Scientist: The target is a DUF1832 domain-containing protein from Bacillales: MANRRMSLSEQGKEILDLLTDALEIDRPMAVRIGLAKGISISTGQVNEDFAGGNKWTIPDGIIKDKEYLLFKHLIISEVKKPLTEDELHKHMILFIEKGLRKLKLDLDNKSSLEDFRLSVL

The starting nanobody, numbered sequentially along its chain, is: QWQLVESGGGLVQAGGSLRLSCTASGFTVSSYNMGWYRQTAGNEREWVAFIDTDGIPDYADSVKGRFTISRDNAKNTVYLQMNSLKPEDTAVYYCAAIVDGTQEESWGQGTPVTVSS

Co-folded model of the target and the binder:
């Protein structure tokens, strides 16, 4: 039926699980934080190819209602063209993948876990 | 041929508990992301819970703290333990195996759950 599956690469999933531990949050929240981070650090669309296949499927409905509309608008503003729902989801997963990797770098570069948490939360 | 058979649904009073089972044949449940969904008449299916290949669960906000997904690899079965049931939990519950990004998913026929007030 509905085929709006978004999946993280192997590396993306590994980073997600690292971040859930470091931030003491669940995976749905970590996905939202990753998406927000990826958008905030980008200038335009994400062109990277994140190898590693479809390791973990992001559950449907994690991002709903007003939050979905907010992220949709932000993504369209970044890529500067109208998007179909399928195109939106392709861009959305790329922003998540980029954001997770940036958060991993931030975690690796902080002098303490508390400093990392304050910078993200 | 891959098959999923849900069972354990029924009528229960608010505050009660049920355990749903989803037994798979044709594949090994631990090799795939497995999930529970639910659907009321006239609405799209709503995600309820996932268990990934590493056995790590995820839950929808509406069921977190009340529902527990688990897996018994020896029986090739996924469970949904539903506690503190509410009338809003009334739905047909479906088990799903999430295969690769091609979206060819395997679904059961569903097991109805009715929670009376």
């Amino acid at each position: 039926m509905a085929n709006r599956r978004m999946s993280l690469s192997e590396q993306g999933k590994e980073i997600l699980d690292l971040l859930t531990d470091a931030l003491e949050i669940d995976r749905p929240m970590a996905v939202r934080i990753g998406l927000a981070k990826g958008i905030s650090i980008s200038t335009g669309q994400v062109n990277e190819d994140f190898a590693g296949g479809n390791k973990w499927t992001i559950p449907d409905g994690i991002i709903k209602d007003k939050e979905y509309l907010l992220f949709k608008h932000l993504i369209i503003s970044e890529v500067k063209k109208p998007l179909t729902e399928d195109e939106l989801h392709k861009h959305m997963i790329l922003f998540i993948e980029k954001g997770l990797r940036k958060l991993k770098l931030d975690l690796d570069n902080k002098s303490s876990l508390e400093d990392f948490r304050l910078s993200v939360l | 041929q891959w098959q999923l058979v849900e069972s354990g649904g029924g009528l229960v009073q608010a505050g009660g508990s049920l355990r749903l089972s989803c037994t798979a044949s044709g594949f090994t449940v631990s090799s795939y992301n497995m999930g529970w969904y639910r659907q009321t008449a006239g609405n799209e299916r709503e995600w309820v819970a996932f268990i990934d290949t590493d056995g790590i669960p995820d839950y929808a906000d509406s069921v977190k703290g009340r529902f527990t997904i688990s897996r018994d690899n020896a029986k090739n079965t996924v469970y949904l333990q539903m506690n503190s049931l509410k009338p809003e939990d009334t739905a047909v519950y479906y088990c799903a195996a999430i295969v690769d990004g091609t979206q060819e998913e395997s679904w059961g026929q569903g097991t109805p759950v009715t929670v009376s007030s």

Colleague: Every structure and every shift in binding here comes from computation, not from measurement.

Scientist: What does the swap Q103D do in the binder's CDR3?

Colleague: Q103 only grazes the target's N3. The swap is predicted to boost binding greatly, and this design becomes the current lead. D103 lightly touches target R4 and R5, while binder D100 gains a hydrogen bond to the backbone of target T57, and the binder's G101 backbone gains one to target S7. An acid near those arginines may help settle the loop.

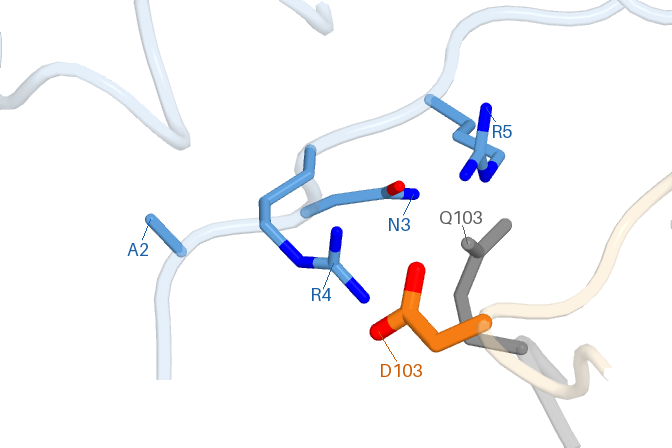
Q103D near target A2, N3, R4 and R5, with the old side chain gray, the new one orange and target residues blue. These views use one predicted model apiece and draw its polar contacts as dashes; the discussion ignores those that don't recur across predictions.

Scientist: Keeping D103, what about I56G+E105Y?

Colleague: In CDR2, I56 rests against target R27 and hydrogen-bonds to it through its backbone. In CDR3, E105 forms a salt bridge with target R5. The pair is predicted to diminish binding and is dropped. G56 hardly reaches R27, and Y105 hydrogen-bonds to target D60. Binder T102 gains a backbone bond to R5, but binder Y37, D54 and D100 lose their bonds to target R5, K13 and T57, respectively. Lost packing or lost charge could be responsible.

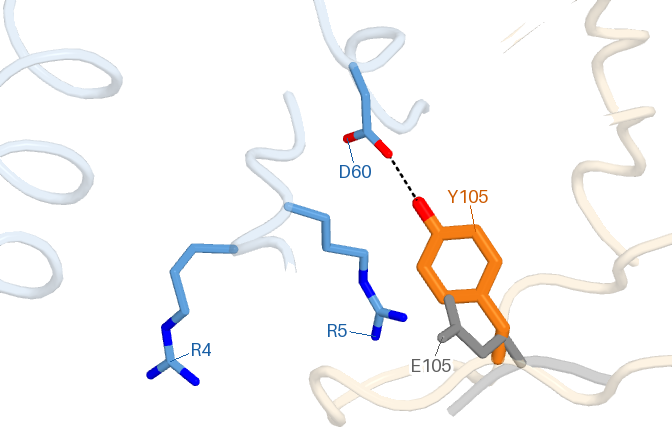
E105Y with target R4, R5 and D60.

Scientist: How does G101E fare in CDR3?

Colleague: G101 makes the backbone hydrogen bond to target S7. Glutamate is predicted to diminish binding sharply, so the current lead stands. No reliable bound arrangement emerges. Glycine allows unusual backbone angles, and this loop, as it stands, may not accommodate a side chain there.

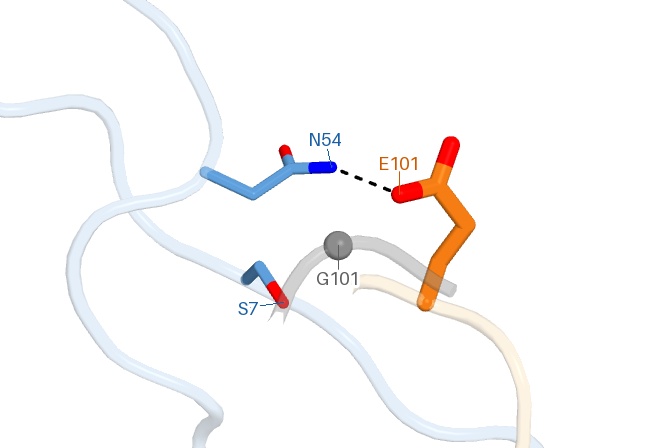
G101E beside target S7 and N54.

Scientist: And Y32F, in CDR1?

Colleague: Y32 has no lasting contact with the target. The swap is predicted to leave binding about unchanged and is not kept. F32 makes no consistent contact either, which suggests the hydroxyl matters little to the interface.

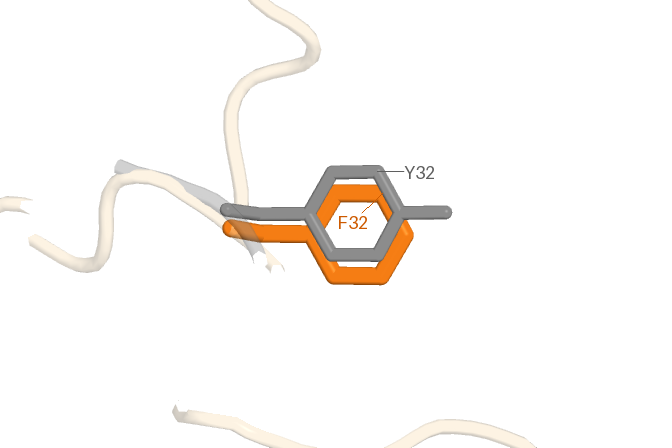
Y32F, with no target residue close enough to draw.

Scientist: What happens next door with N33T?

Colleague: Binder N33 just brushes target T57. Threonine is predicted to boost binding, so the current lead now carries N33T+Q103D. T33 touches T57 just as lightly, so the contacts don't explain the gain.

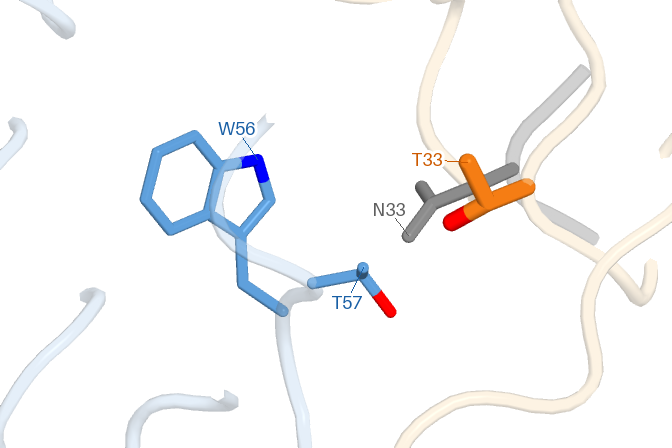
N33T near target W56 and T57.

Scientist: On that background, what does D58Y+E105Y do?

Colleague: D58 in CDR2 lies against target R27 in a salt bridge, and binder E105 now pairs with target R4 and R5. This design is predicted to diminish binding greatly and is set aside. It has no trustworthy pose. Both swaps take an acid away from arginine, a plausible cost, though this design can't separate their effects.

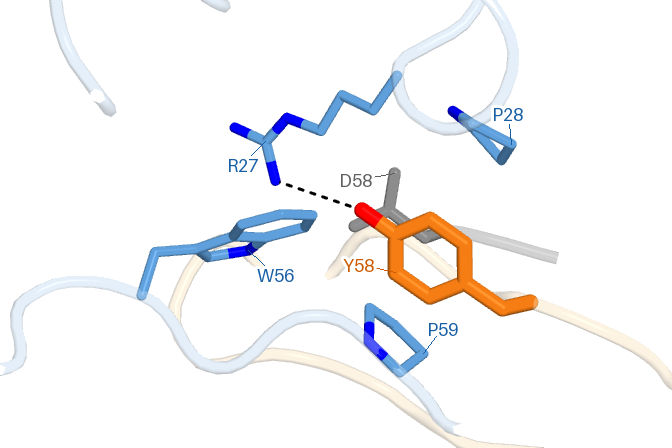
D58Y with target R27, P28, W56 and P59.

Scientist: What about D52I+D54P in CDR2?

Colleague: D52 forms salt bridges with target K13 and R27 and leans on target W56, while D54 also pairs with K13. Together the swaps are predicted to diminish binding severely, and neither is kept. The new contacts are uncertain. Neither replacement can pair with a positive charge, and proline may also distort the loop.

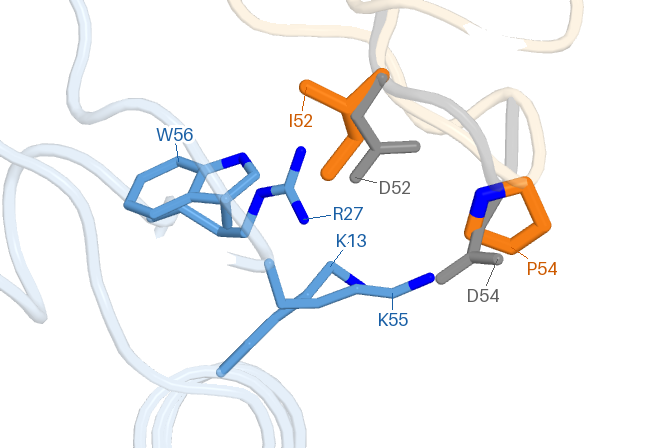
D52I+D54P laid onto the earlier design's pose, with target K13, R27, K55 and W56.

Scientist: How does G101E behave now that the binder has T33?

Colleague: G101 still bonds to target S7 through its backbone. Again the swap is predicted to diminish binding greatly, leaving the current lead in place. E101 finds no stable partner. Binder D61 gains a salt bridge to target R32, but binder D52 loses target K13, and binder D100 loses its contacts with target K55 and the T57 backbone. The disturbance seems to spread beyond CDR3.

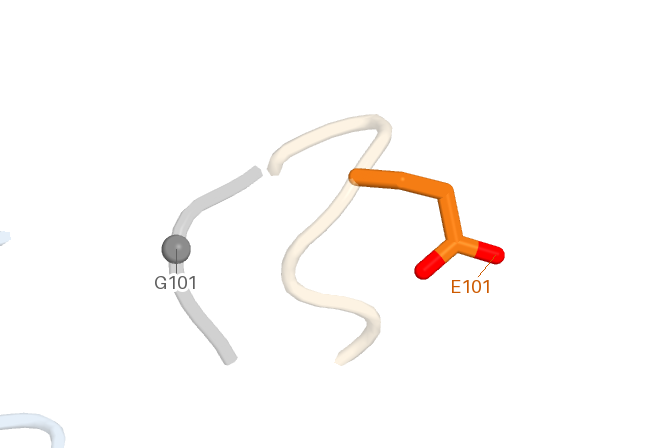
G101E with the old binder laid onto the new pose and no target residue near enough to draw.

Scientist: And D52Y in the binder?

Colleague: D52 is the acid between target K13 and R27, next to target W56. Tyrosine is predicted to diminish binding steeply, so aspartate stays. There is no dependable pose to inspect, but a large neutral ring probably fits poorly where a small acid joined basic side chains.

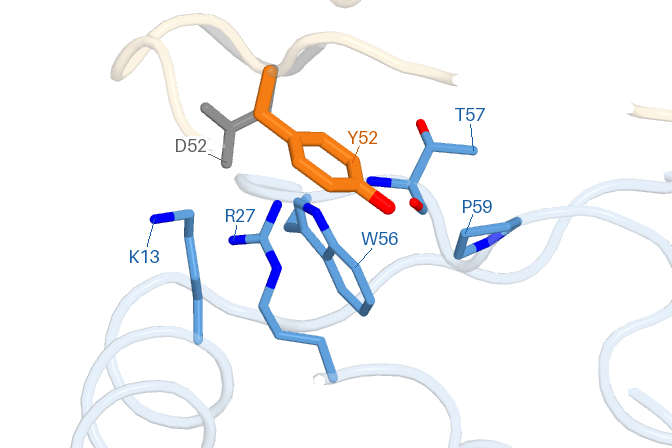
D52Y laid onto the earlier design's pose, among target K13, R27, W56, T57 and P59.

Scientist: What does D58S do?

Colleague: Binder D58 offers target R27 both packing and an opposite charge. Serine is predicted to diminish binding greatly and is discarded. S58 only skims target R27 and W56. Binder I56 loses its backbone bond to R27, and binder D100 comes away from target K55. New contacts from binder F50 to target T57 and binder D61 to target R32 don't compensate. The D58 salt bridge may hold R27 in place for its other partners.

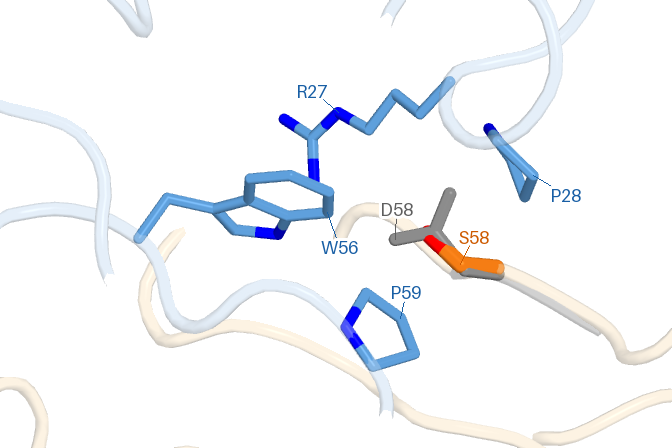
D58S with target R27, P28, W56 and P59.

Scientist: How about T53I+D100G?

Colleague: T53 in CDR2 grazes target K55. D100 in CDR3 rests on K55 and hydrogen-bonds to target T57, including its backbone. The combination is predicted to diminish binding heavily and goes no further. No convincing complex forms in the model. Removing D100's side chain is a likely cause, but T53I could contribute.

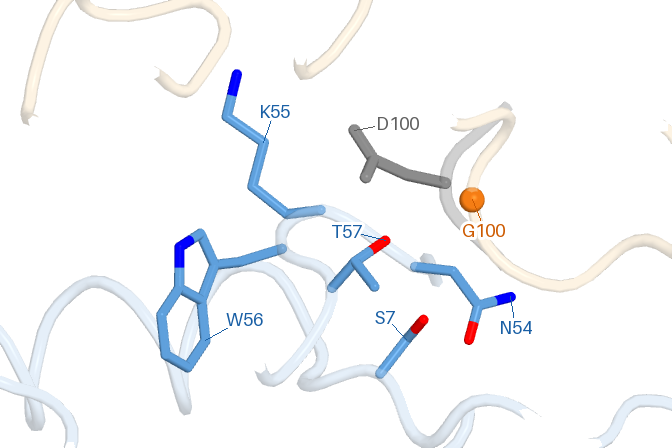
D100G laid onto the earlier design's pose, with target S7, N54, K55, W56 and T57.

Scientist: What about D58Y by itself?

Colleague: This replaces the acid paired with target R27 while leaving binder E105 intact. It is predicted to diminish binding greatly even so, and is not kept. The pose is unresolved. Since both small serine and bulky tyrosine do badly here, the missing charge is a likelier explanation than size alone.

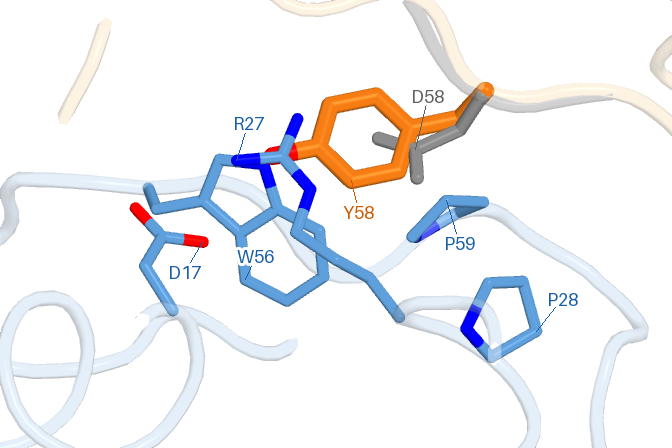
D58Y laid onto the earlier design's pose, near target D17, R27, P28, W56 and P59.

Scientist: And P57I, its neighbor in CDR2?

Colleague: P57 makes only glancing contact with target R27. Isoleucine is predicted to diminish binding sharply, so proline remains. The design can't be placed reliably, and such a faint contact doesn't explain the loss. Proline's rigid backbone may position binder I56 and D58 around R27.

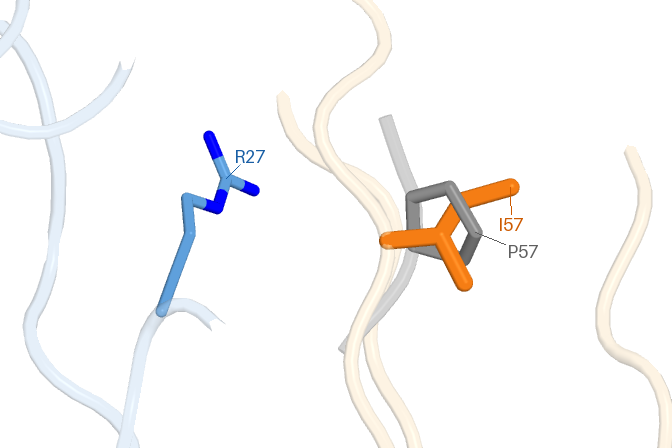
P57I laid onto the earlier design's pose, beside target R27.

Scientist: What comes of I98V+E105D in CDR3?

Colleague: I98 sits against target R5, and E105 forms salt bridges with target R4 and R5. The pair is predicted to diminish binding greatly, and the current lead holds. No clear binding mode appears. Each swap preserves the chemistry but removes a carbon, so reach may matter at one or both positions.

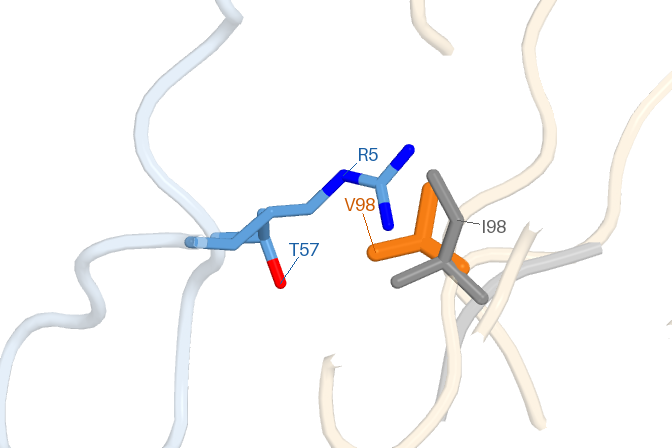
I98V laid onto the earlier design's pose, with target R5 and T57.

Scientist: How does D103M do?

Colleague: In the current lead, binder D103 lightly touches target M1 and N3. Methionine is predicted to diminish binding severely and is dropped. Its contacts can't be assigned with confidence. The aspartate may matter for its attraction to the target's nearby R4 and R5, even without a persistent salt bridge.

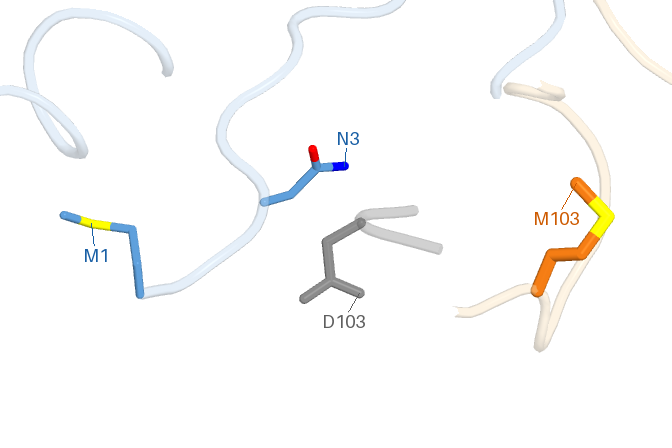
D103M laid onto the earlier design's pose, near target M1 and N3.

Scientist: What about G101R?

Colleague: That replaces the binder glycine whose backbone bonds to target S7. Arginine is predicted to diminish binding greatly and is not carried forward. The model gives no dependable placement. With both charges faring poorly in this loop sequence, backbone shape may be the issue, though arginine could also be repelled by the target's basic residues.

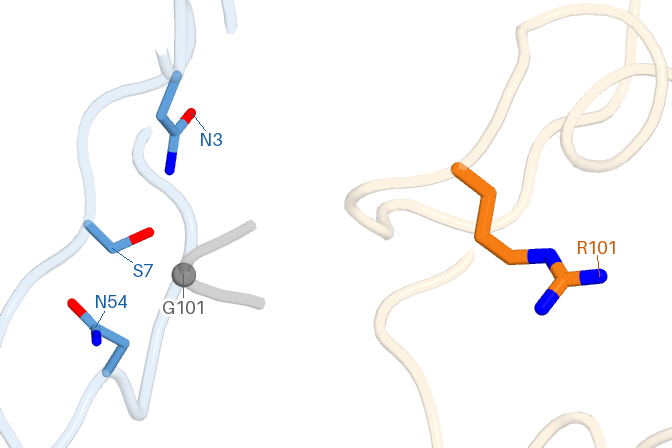
G101R laid onto the earlier design's pose, with target N3, S7 and N54.

Scientist: And D103L?

Colleague: Binder D103 again starts with only faint contacts to target M1 and N3. Leucine is predicted to diminish binding steeply, so D103 stays. No credible pose results. Glutamine, methionine and leucine all trail aspartate, which suggests a preference for a short acidic side chain.

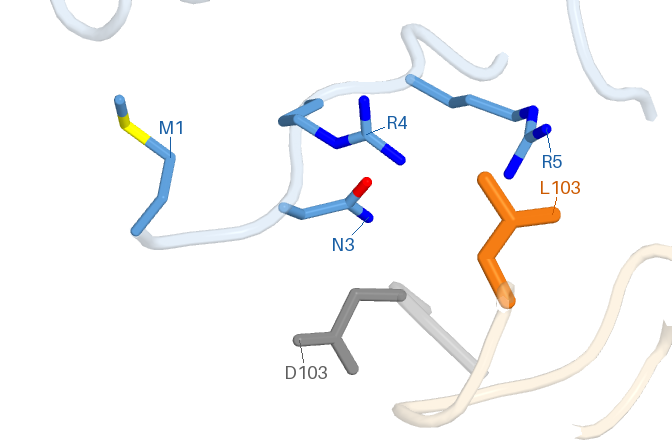
D103L laid onto the earlier design's pose, near target M1, N3, R4 and R5.

Scientist: What does I56S+T102Y do?

Colleague: Binder I56 lies against target R27 and bonds to it through its backbone, while T102 in CDR3 brushes target N3. This design is predicted to diminish binding greatly and is set aside. Its bound geometry is uncertain. Serine, like glycine earlier, offers R27 less surface, but neither I56 swap comes alone, and the bulky tyrosine could be at fault.

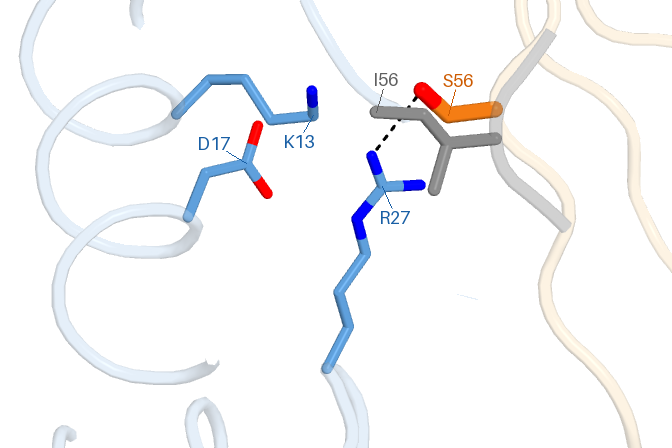
I56S with target K13, D17 and R27.

Scientist: How does V99N+G101E turn out?

Colleague: In CDR3, V99 has no consistent target contact, and G101 has its backbone bond to target S7. The pair is predicted to boost binding and becomes the current lead. N99 also lacks a regular partner, but the E101 backbone bonds to target N54. Binder D103 now lies against target R5, forming a salt bridge and a hydrogen bond to its backbone. G101E alone does badly on the same background, so V99N appears to let the loop accommodate it, perhaps by favoring a different turn. Without a design adding only V99N, whether glutamate itself helps is unknown.

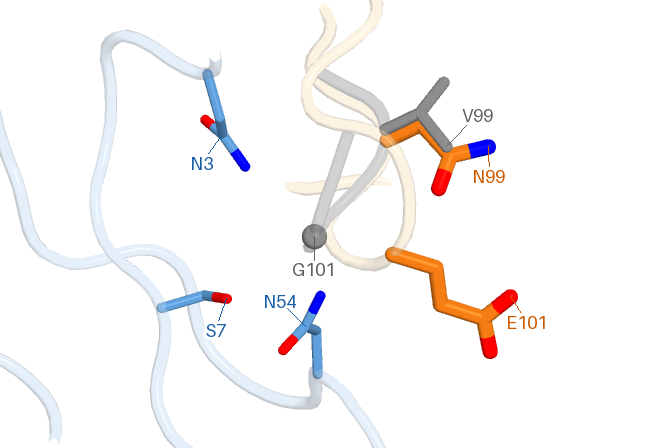
V99N+G101E with target N3, S7 and N54.

Scientist: Which design is best overall?

Colleague: The one carrying N33T+V99N+G101E+Q103D, which is predicted to boost binding greatly over the start and has a confidently modelled interface: QWQLVESGGGLVQAGGSLRLSCTASGFTVSSYTMGWYRQTAGNEREWVAFIDTDGIPDYADSVKGRFTISRDNAKNTVYLQMNSLKPEDTAVYYCAAINDETDEESWGQGTPVTVSS

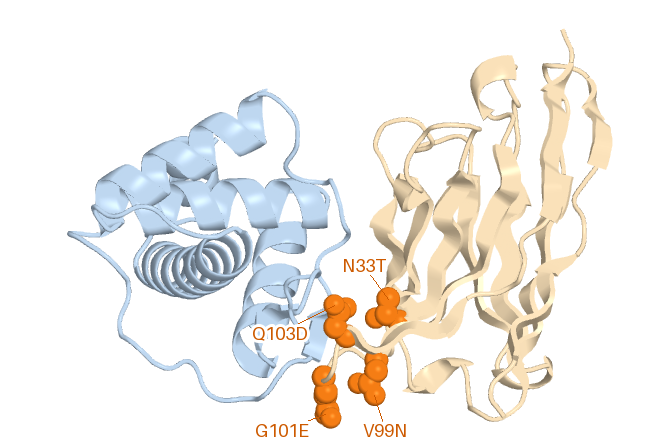
The whole final complex, with the target pale blue, the binder pale orange and side chains that differ from the start as orange spheres.

Scientist: So what does this target want from a binder?

Colleague: The predictions favor acids placed against its basic residues. In CDR2, D52, D54 and D58 meet target K13 and R27, with I56 covering R27 and P57 probably shaping the backbone. Single swaps support D52, P57 and D58 most directly. In CDR3, D103, E105 and hydrophobic I98 surround target R5, while D100 engages target K55 and T57. Threonine is favored at binder position 33, and E101 only alongside N99.

The binder's aromatic W47 and F50 cover target P59, its Y37 bonds to target R5 and D60, and its K64 pairs with target D26, though no swap tests these. The predictions argue against neutral replacements for binder D52, D58 or D103, against shortening I98 and E105 together, and against putting a long charged residue at 101 without an accompanying change in the loop.